# Single-residue variants of a nanobody against a bacterial anti-sigma factor antagonist

The target was a bacterial anti-sigma factor antagonist.

Target sequence: MKISEKRITDVVVLNLEGSLMGGPEAVSLNETVNRYLDEKSLKLVLNLQSVERVNSSGLGILIKALTTFKTNGGILKLANVNPNVKNLLVITKLNTILDSYDSVEAAVKSF

Starting nanobody, numbered sequentially along the chain: EVQLVESGGGLVQPGGSLRLSCAASGFLSSNSIIGWFRQAPGQEREFVAWILLESGTEFYSDSAKGRFTISRDNAKNTVYLQMNSLKPEDTGVYFCAKLKAGTGGRRGFDSWGQGTQVTVSS

Computed backbone of the complex, before any changes:
Amino acid sequence: MKISEKRITDVVVLNLEGSLMGGPEAVSLNETVNRYLDEKSLKLVLNLQSVERVNSSGLGILIKALTTFKTNGGILKLANVNPNVKNLLVITKLNTILDSYDSVEAAVKSF
Amino acid sequence: EVQLVESGGGLVQPGGSLRLSCAASGFLSSNSIIGWFRQAPGQEREFVAWILLESGTEFYSDSAKGRFTISRDNAKNTVYLQMNSLKPEDTGVYFCAKLKAGTGGRRGFDSWGQGTQVTVSS
């Protein structure tokens, strides 16, 4: 999985590419999230446009990132979640704690 | 091809407690999510709680939060639901199910057990 960042105003947009399936992705995302918290970048959008698959371990990674950010005063939002992943969020009820938007623009404006 | 069997239901007074068990036979991947659901007569099946076996991450419905605790014993291939402060509204058949690992959620929860009856009589 590849991770790249872009900043729009005071919002960090993290572009994820590939599959969110556990393993090395967990370490990479966790380190990146902690770096943002250390530098006081407290508004984060995860852009999932290029994420095709998320399994149960990938859900754990998302929950961990959200929890880490929230407990340190940050706000994490999702953008461009494909229908299969969106359905997974609904089935698991994670849609009740993870805000999702149809575009990065919409997610950024929602802060 | 995992089979899930619920047990531990019964008749209990309001304010009482029950511990439900969801025992798995067959292979159960560590990246599985096991969920508890319930169904009152004439109602749709309602989400109660789930647990990710790999990490122990838990998630609860609003009605369960603060009263119910989901847990796991991976050595016994068993997931538990401890239900405290039971109310008549908690009456129903309780089912456990598995979220299909590696599918990205396309099929949802499956491998439903037969259910165990919980009755909270006022």

Every structure and effect reported here came from computational prediction of the interface, and none was measured.

## 1. Leu52 to Lys

Changing binder Leu52 to Lys, in CDR2, was predicted to be damaging. The leucine had rested against target Ser56, whereas the variant could not be placed reliably on the target. A flexible, charged side chain was probably a poor substitute for a compact nonpolar one, and the starting design remained the current lead.

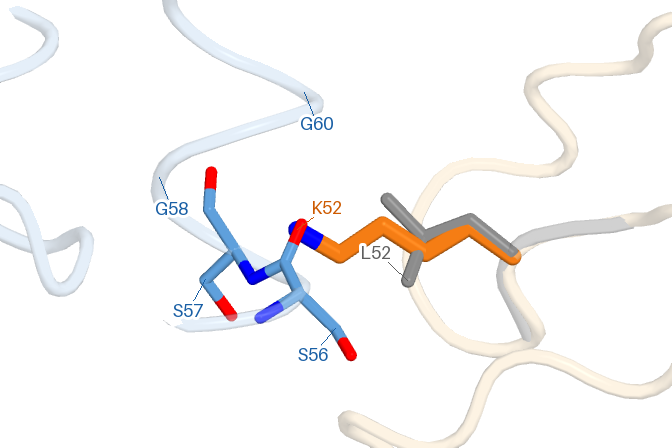
Leu52 to Lys, laid onto the earlier pose, with the old side chain in gray, the new in orange and target Ser56, Ser57, Gly58 and Gly60 in blue. In every panel, a dashed line is a polar contact in that particular model; the text goes by what most predictions agree on, which may be fewer bonds.

## 2. Gly104 to Ala

The modelled interface improved with Gly104 to Ala in CDR3, and this variant became the current lead. The glycine had only grazed target Val54, Asn84 and Leu88, and the alanine made no persistent contact, although binder Ala101 now packed against target Ser56. The benefit may have been indirect, since alanine restricts backbone freedom and could have steadied the loop.

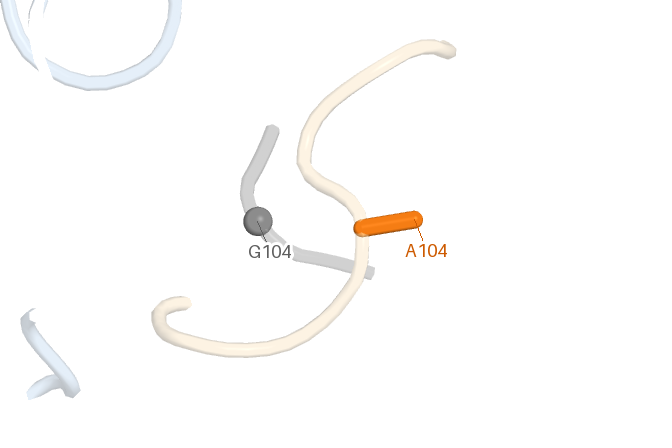
Gly104 to Ala, with the old binder laid onto the new pose and no target residue near enough to be drawn.

## 3. Phe109 to Gln

Phe109 to Gln, also in CDR3, was predicted to be severely damaging. In the current lead the ring lay against Ile91 on a target helix, and without it no dependable complex emerged. A polar amide presumably could not replace the hydrophobic face that covered the isoleucine.

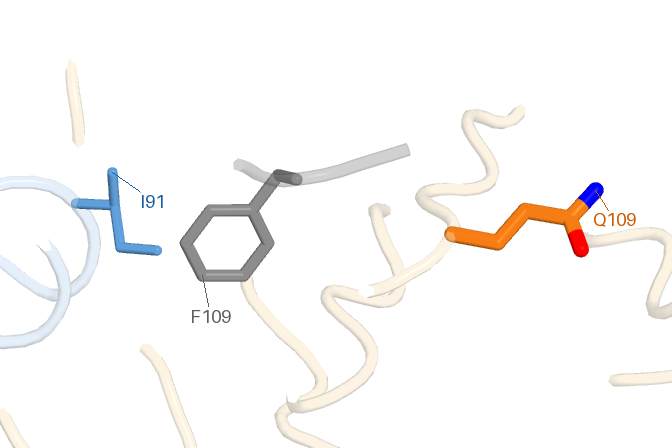
Phe109 to Gln, laid onto the earlier pose beside target Ile91.

## 4. Trp50 to Tyr

With Trp50 to Tyr in CDR2, the modelled interface deteriorated sharply. The tryptophan had packed against target Ile63, Thr92 and Leu94 while hydrogen bonding to the Thr92 backbone; the variant's position was uncertain. Although tyrosine is also aromatic, its smaller ring and differently placed donor probably could not serve both purposes.

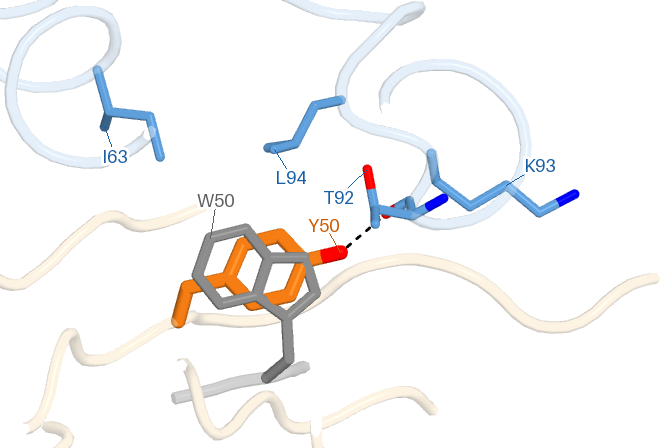
Trp50 to Tyr, with target Ile63, Thr92, Lys93 and Leu94.

## 5. Ile33 to His

The CDR1 edit Ile33 to His was predicted to be highly damaging. In the current lead the isoleucine only brushed target Leu59 and Thr92, yet the variant had no convincing binding mode. Such light contacts did not explain the size of the effect, though a polar ring may have fitted poorly in a space suited to an aliphatic side chain.

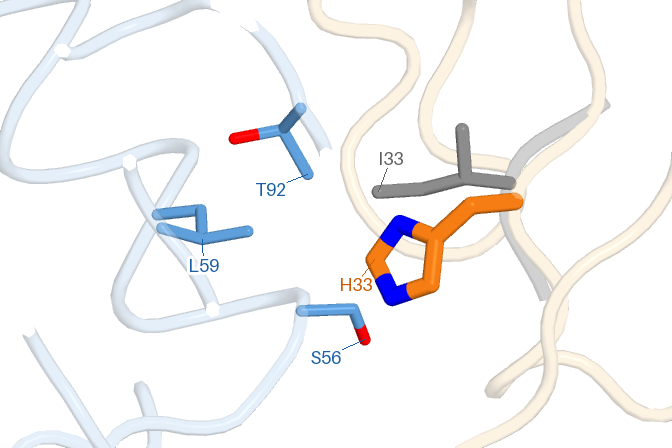
Ile33 to His, laid onto the earlier pose near target Ser56, Leu59 and Thr92.

## 6. Leu99 to Arg

A large deterioration of the modelled interface followed Leu99 to Arg in CDR3. The leucine had shared target Ile91 with binder Phe109, and the arginine variant could not be positioned with confidence. Bringing a long, charged group against this hydrophobic patch probably cost it hydration without offering a compensating partner.

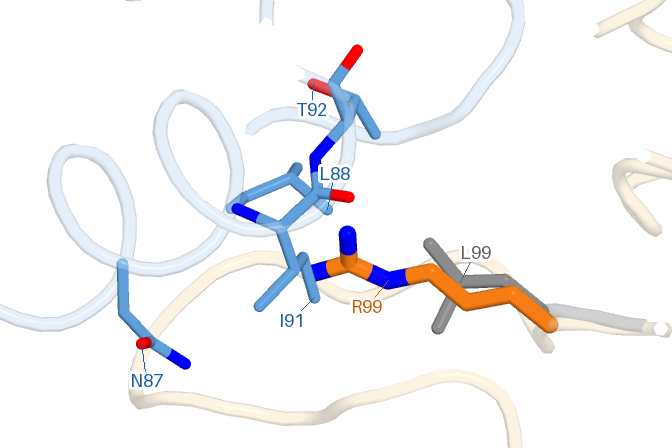
Leu99 to Arg, laid onto the earlier pose with target Asn87, Leu88, Ile91 and Thr92.

## 7. Asn31 to Thr

Asn31 to Thr in CDR1 was predicted to be tolerated, with no clear gain, and was not carried forward. The asparagine had made marginal contact with target Ser56 in the current lead, while the threonine formed a backbone hydrogen bond to it. Such a bond needs no particular side chain, which may explain why these small polar residues performed alike.

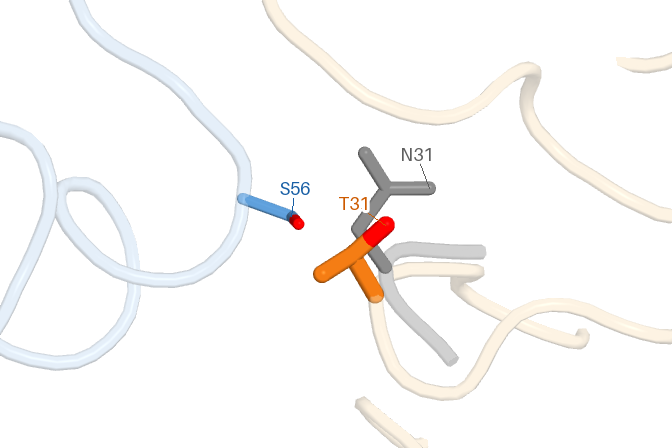
Asn31 to Thr beside target Ser56.

## 8. Trp50 to Met

Changing binder Trp50 to Met was predicted to be strongly damaging. No reliable arrangement replaced the tryptophan's contacts with target Ile63, Thr92 and Leu94. Methionine is nonpolar but has neither a broad ring nor a side-chain donor for the Thr92 backbone, suggesting that hydrophobicity alone was insufficient.

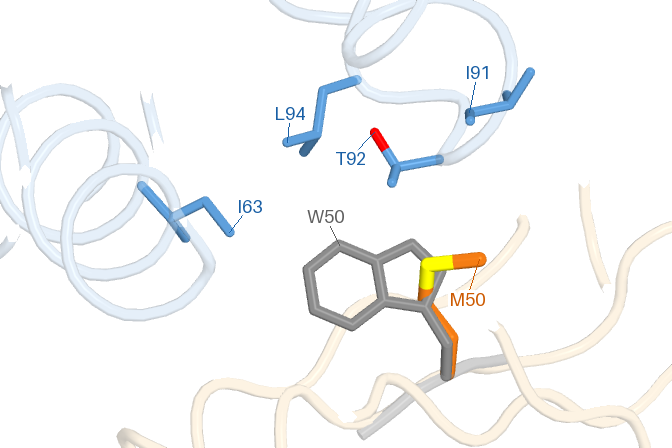
Trp50 to Met, laid onto the earlier pose with target Ile63, Ile91, Thr92 and Leu94.

## 9. Leu52 to Phe

The modelled interface deteriorated greatly on changing binder Leu52 to Phe. Leucine's packing against target Ser56 gave way to a poorly defined complex. Because the edit preserved nonpolar character, the likelier difficulty was fitting a larger, rigid ring against the target helix.

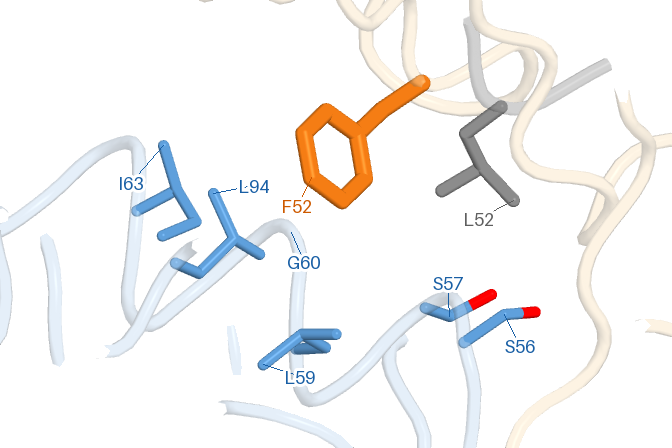
Leu52 to Phe, with target Ser56, Ser57, Leu59, Gly60, Ile63 and Leu94.

## 10. Ala101 to Leu

Ala101 to Leu in CDR3 was predicted to be advantageous and joined Ala104 in the current lead. Whereas the alanine had packed only against target Ser56, the leucine also reached Asn55 and Leu88. The longer side chain appeared to bridge separate segments of the target, with Leu88 providing a well-matched hydrophobic partner.

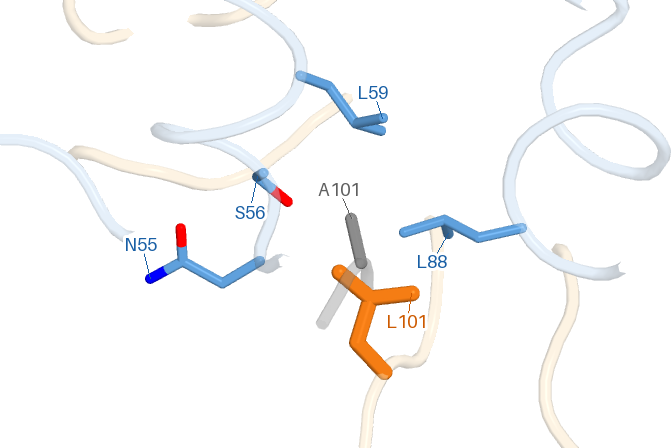
Ala101 to Leu, with target Asn55, Ser56, Leu59 and Leu88.

## 11. Trp50 to Ser

Binder Trp50 to Ser caused a steep deterioration of the modelled interface. The indole had spanned target Ile63, Thr92 and Leu94, and the variant found no well-supported placement. Serine can donate a hydrogen bond, but it was probably too short to reach the Thr92 backbone or cover the surrounding nonpolar surface.

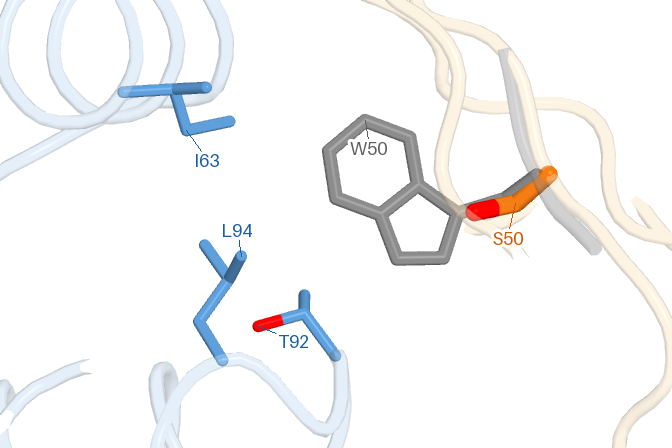
Trp50 to Ser, laid onto the earlier pose with target Ile63, Thr92 and Leu94.

## 12. Leu52 to Trp

The prediction for binder Leu52 to Trp was severely damaging. The leucine had fitted against target Ser56, but with tryptophan the binding geometry became uncertain. Both aromatic replacements fared worse relative to their leads than lysine had, consistent with a site especially intolerant of rigid bulk.

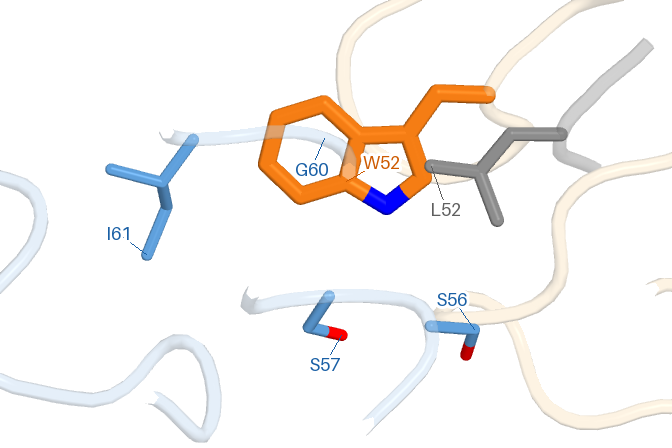
Leu52 to Trp, with target Ser56, Ser57, Gly60 and Ile61.

## 13. Arg107 to Ser

With Arg107 to Ser in CDR3, the modelled interface improved greatly, and the edit was carried into the current lead. The arginine had hydrogen bonded to the backbone of target Asn84, whereas the serine used its own backbone to bond with target Asn87. Elsewhere, binder Leu99 gained packing against target Leu88, and binder Leu101 lost its packing against target Ser56. Removing the long, charged side chain may have let the loop settle more favorably along the target helix.

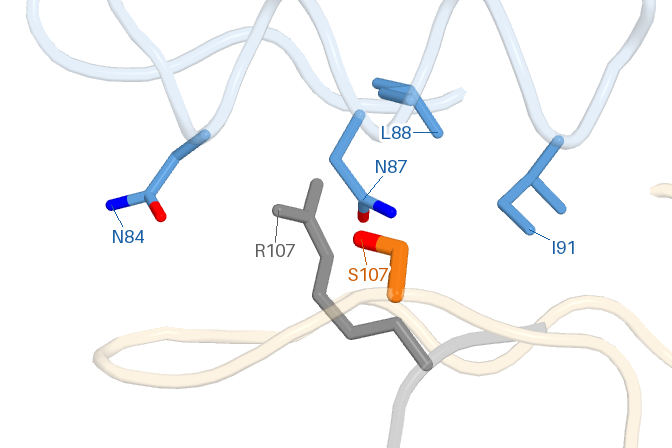
Arg107 to Ser, with target Asn84, Asn87, Leu88 and Ile91.

## 14. Gly108 to Ile

At the neighboring CDR3 position, Gly108 to Ile was predicted to be very damaging. The glycine had only skimmed target Ile91, yet the variant yielded no trustworthy complex. Lost contact could hardly account for this; the branched side chain may have lacked room or disfavored a backbone conformation available to glycine.

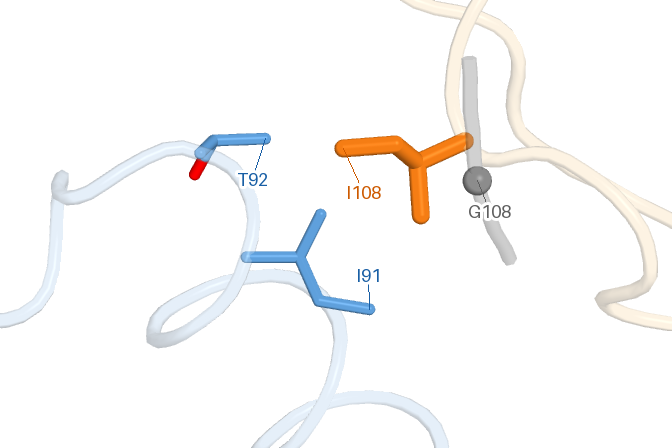
Gly108 to Ile beside target Ile91 and Thr92.

## 15. Phe59 to Asp

The modelled interface deteriorated severely with Phe59 to Asp in CDR2. The ring had lain against target Lys93, Leu94 and Ile97, and its replacement left the binder's placement unresolved. Although aspartate could in principle pair with the lysine, any such attraction apparently failed to offset lost packing and a charge beside nonpolar residues.

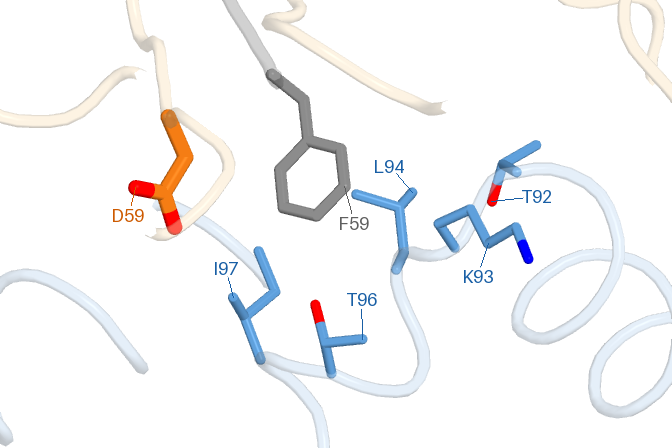
Phe59 to Asp, with target Thr92, Lys93, Leu94, Thr96 and Ile97.

## 16. Gly105 to Ser

Gly105 to Ser in CDR3 left the modelled interface essentially unchanged, and the current lead was retained. The glycine had lightly touched target Asn84, while the serine had no consistent partner on the target. The position seemed peripheral enough to accept a small polar side chain without gain or penalty.

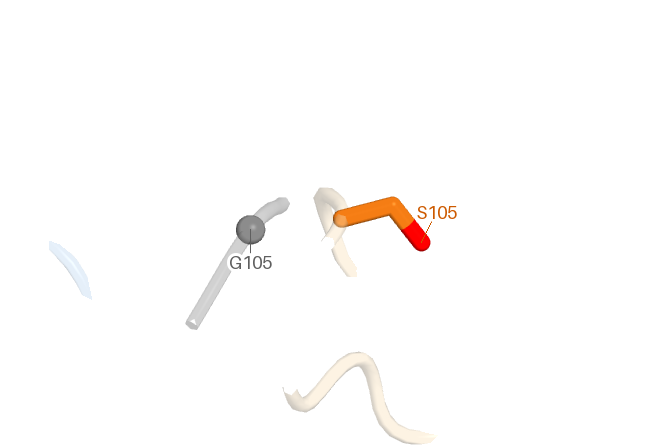
Gly105 to Ser, with no target residue near enough to be drawn.

## The resulting design and what the predictions favored

The best design combined Gly104 to Ala, Ala101 to Leu and Arg107 to Ser, all in CDR3. Its interface was confidently modelled and greatly improved over that of the starting design.

Final sequence: EVQLVESGGGLVQPGGSLRLSCAASGFLSSNSIIGWFRQAPGQEREFVAWILLESGTEFYSDSAKGRFTISRDNAKNTVYLQMNSLKPEDTGVYFCAKLKLGTAGRSGFDSWGQGTQVTVSS

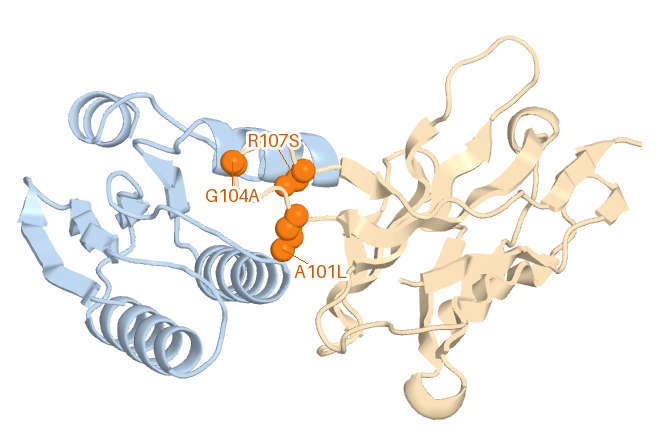
The whole final complex, with the target in pale blue, the binder in pale orange and side chains that differ from the start as orange spheres.

The predictions favored a binder that covered the target's nonpolar surface with closely fitted side chains. In CDR2, this meant Trp50 against target Ile63, Thr92 and Leu94, with a hydrogen bond to the Thr92 backbone, and Phe59 against target Lys93, Leu94 and Ile97. Beside target Ser56, the aliphatic binder residues Leu52 and Ile33 were preferred to every replacement tried. Binder Phe47, Glu54 and Thr57 contacted target Lys93, Ser57 and Ile63, respectively, but their importance was not tested.

In CDR3, the predictions favored hydrophobic residues facing the target helix that carries Leu88 and Ile91, with binder Leu99 and Leu101 on the former and Phe109 on the latter. Small residues suited the loop between them: Ala104, Gly108 and Ser107, whose backbone bonded to target Asn87. Binder positions 31 and 105 each tolerated a small polar substitute.

The changes to avoid, on these predictions, were smaller residues at binder position 50, aromatic bulk at 52, a large branched side chain at 108, and polar or charged replacements at 33, 52, 59, 99 and 109.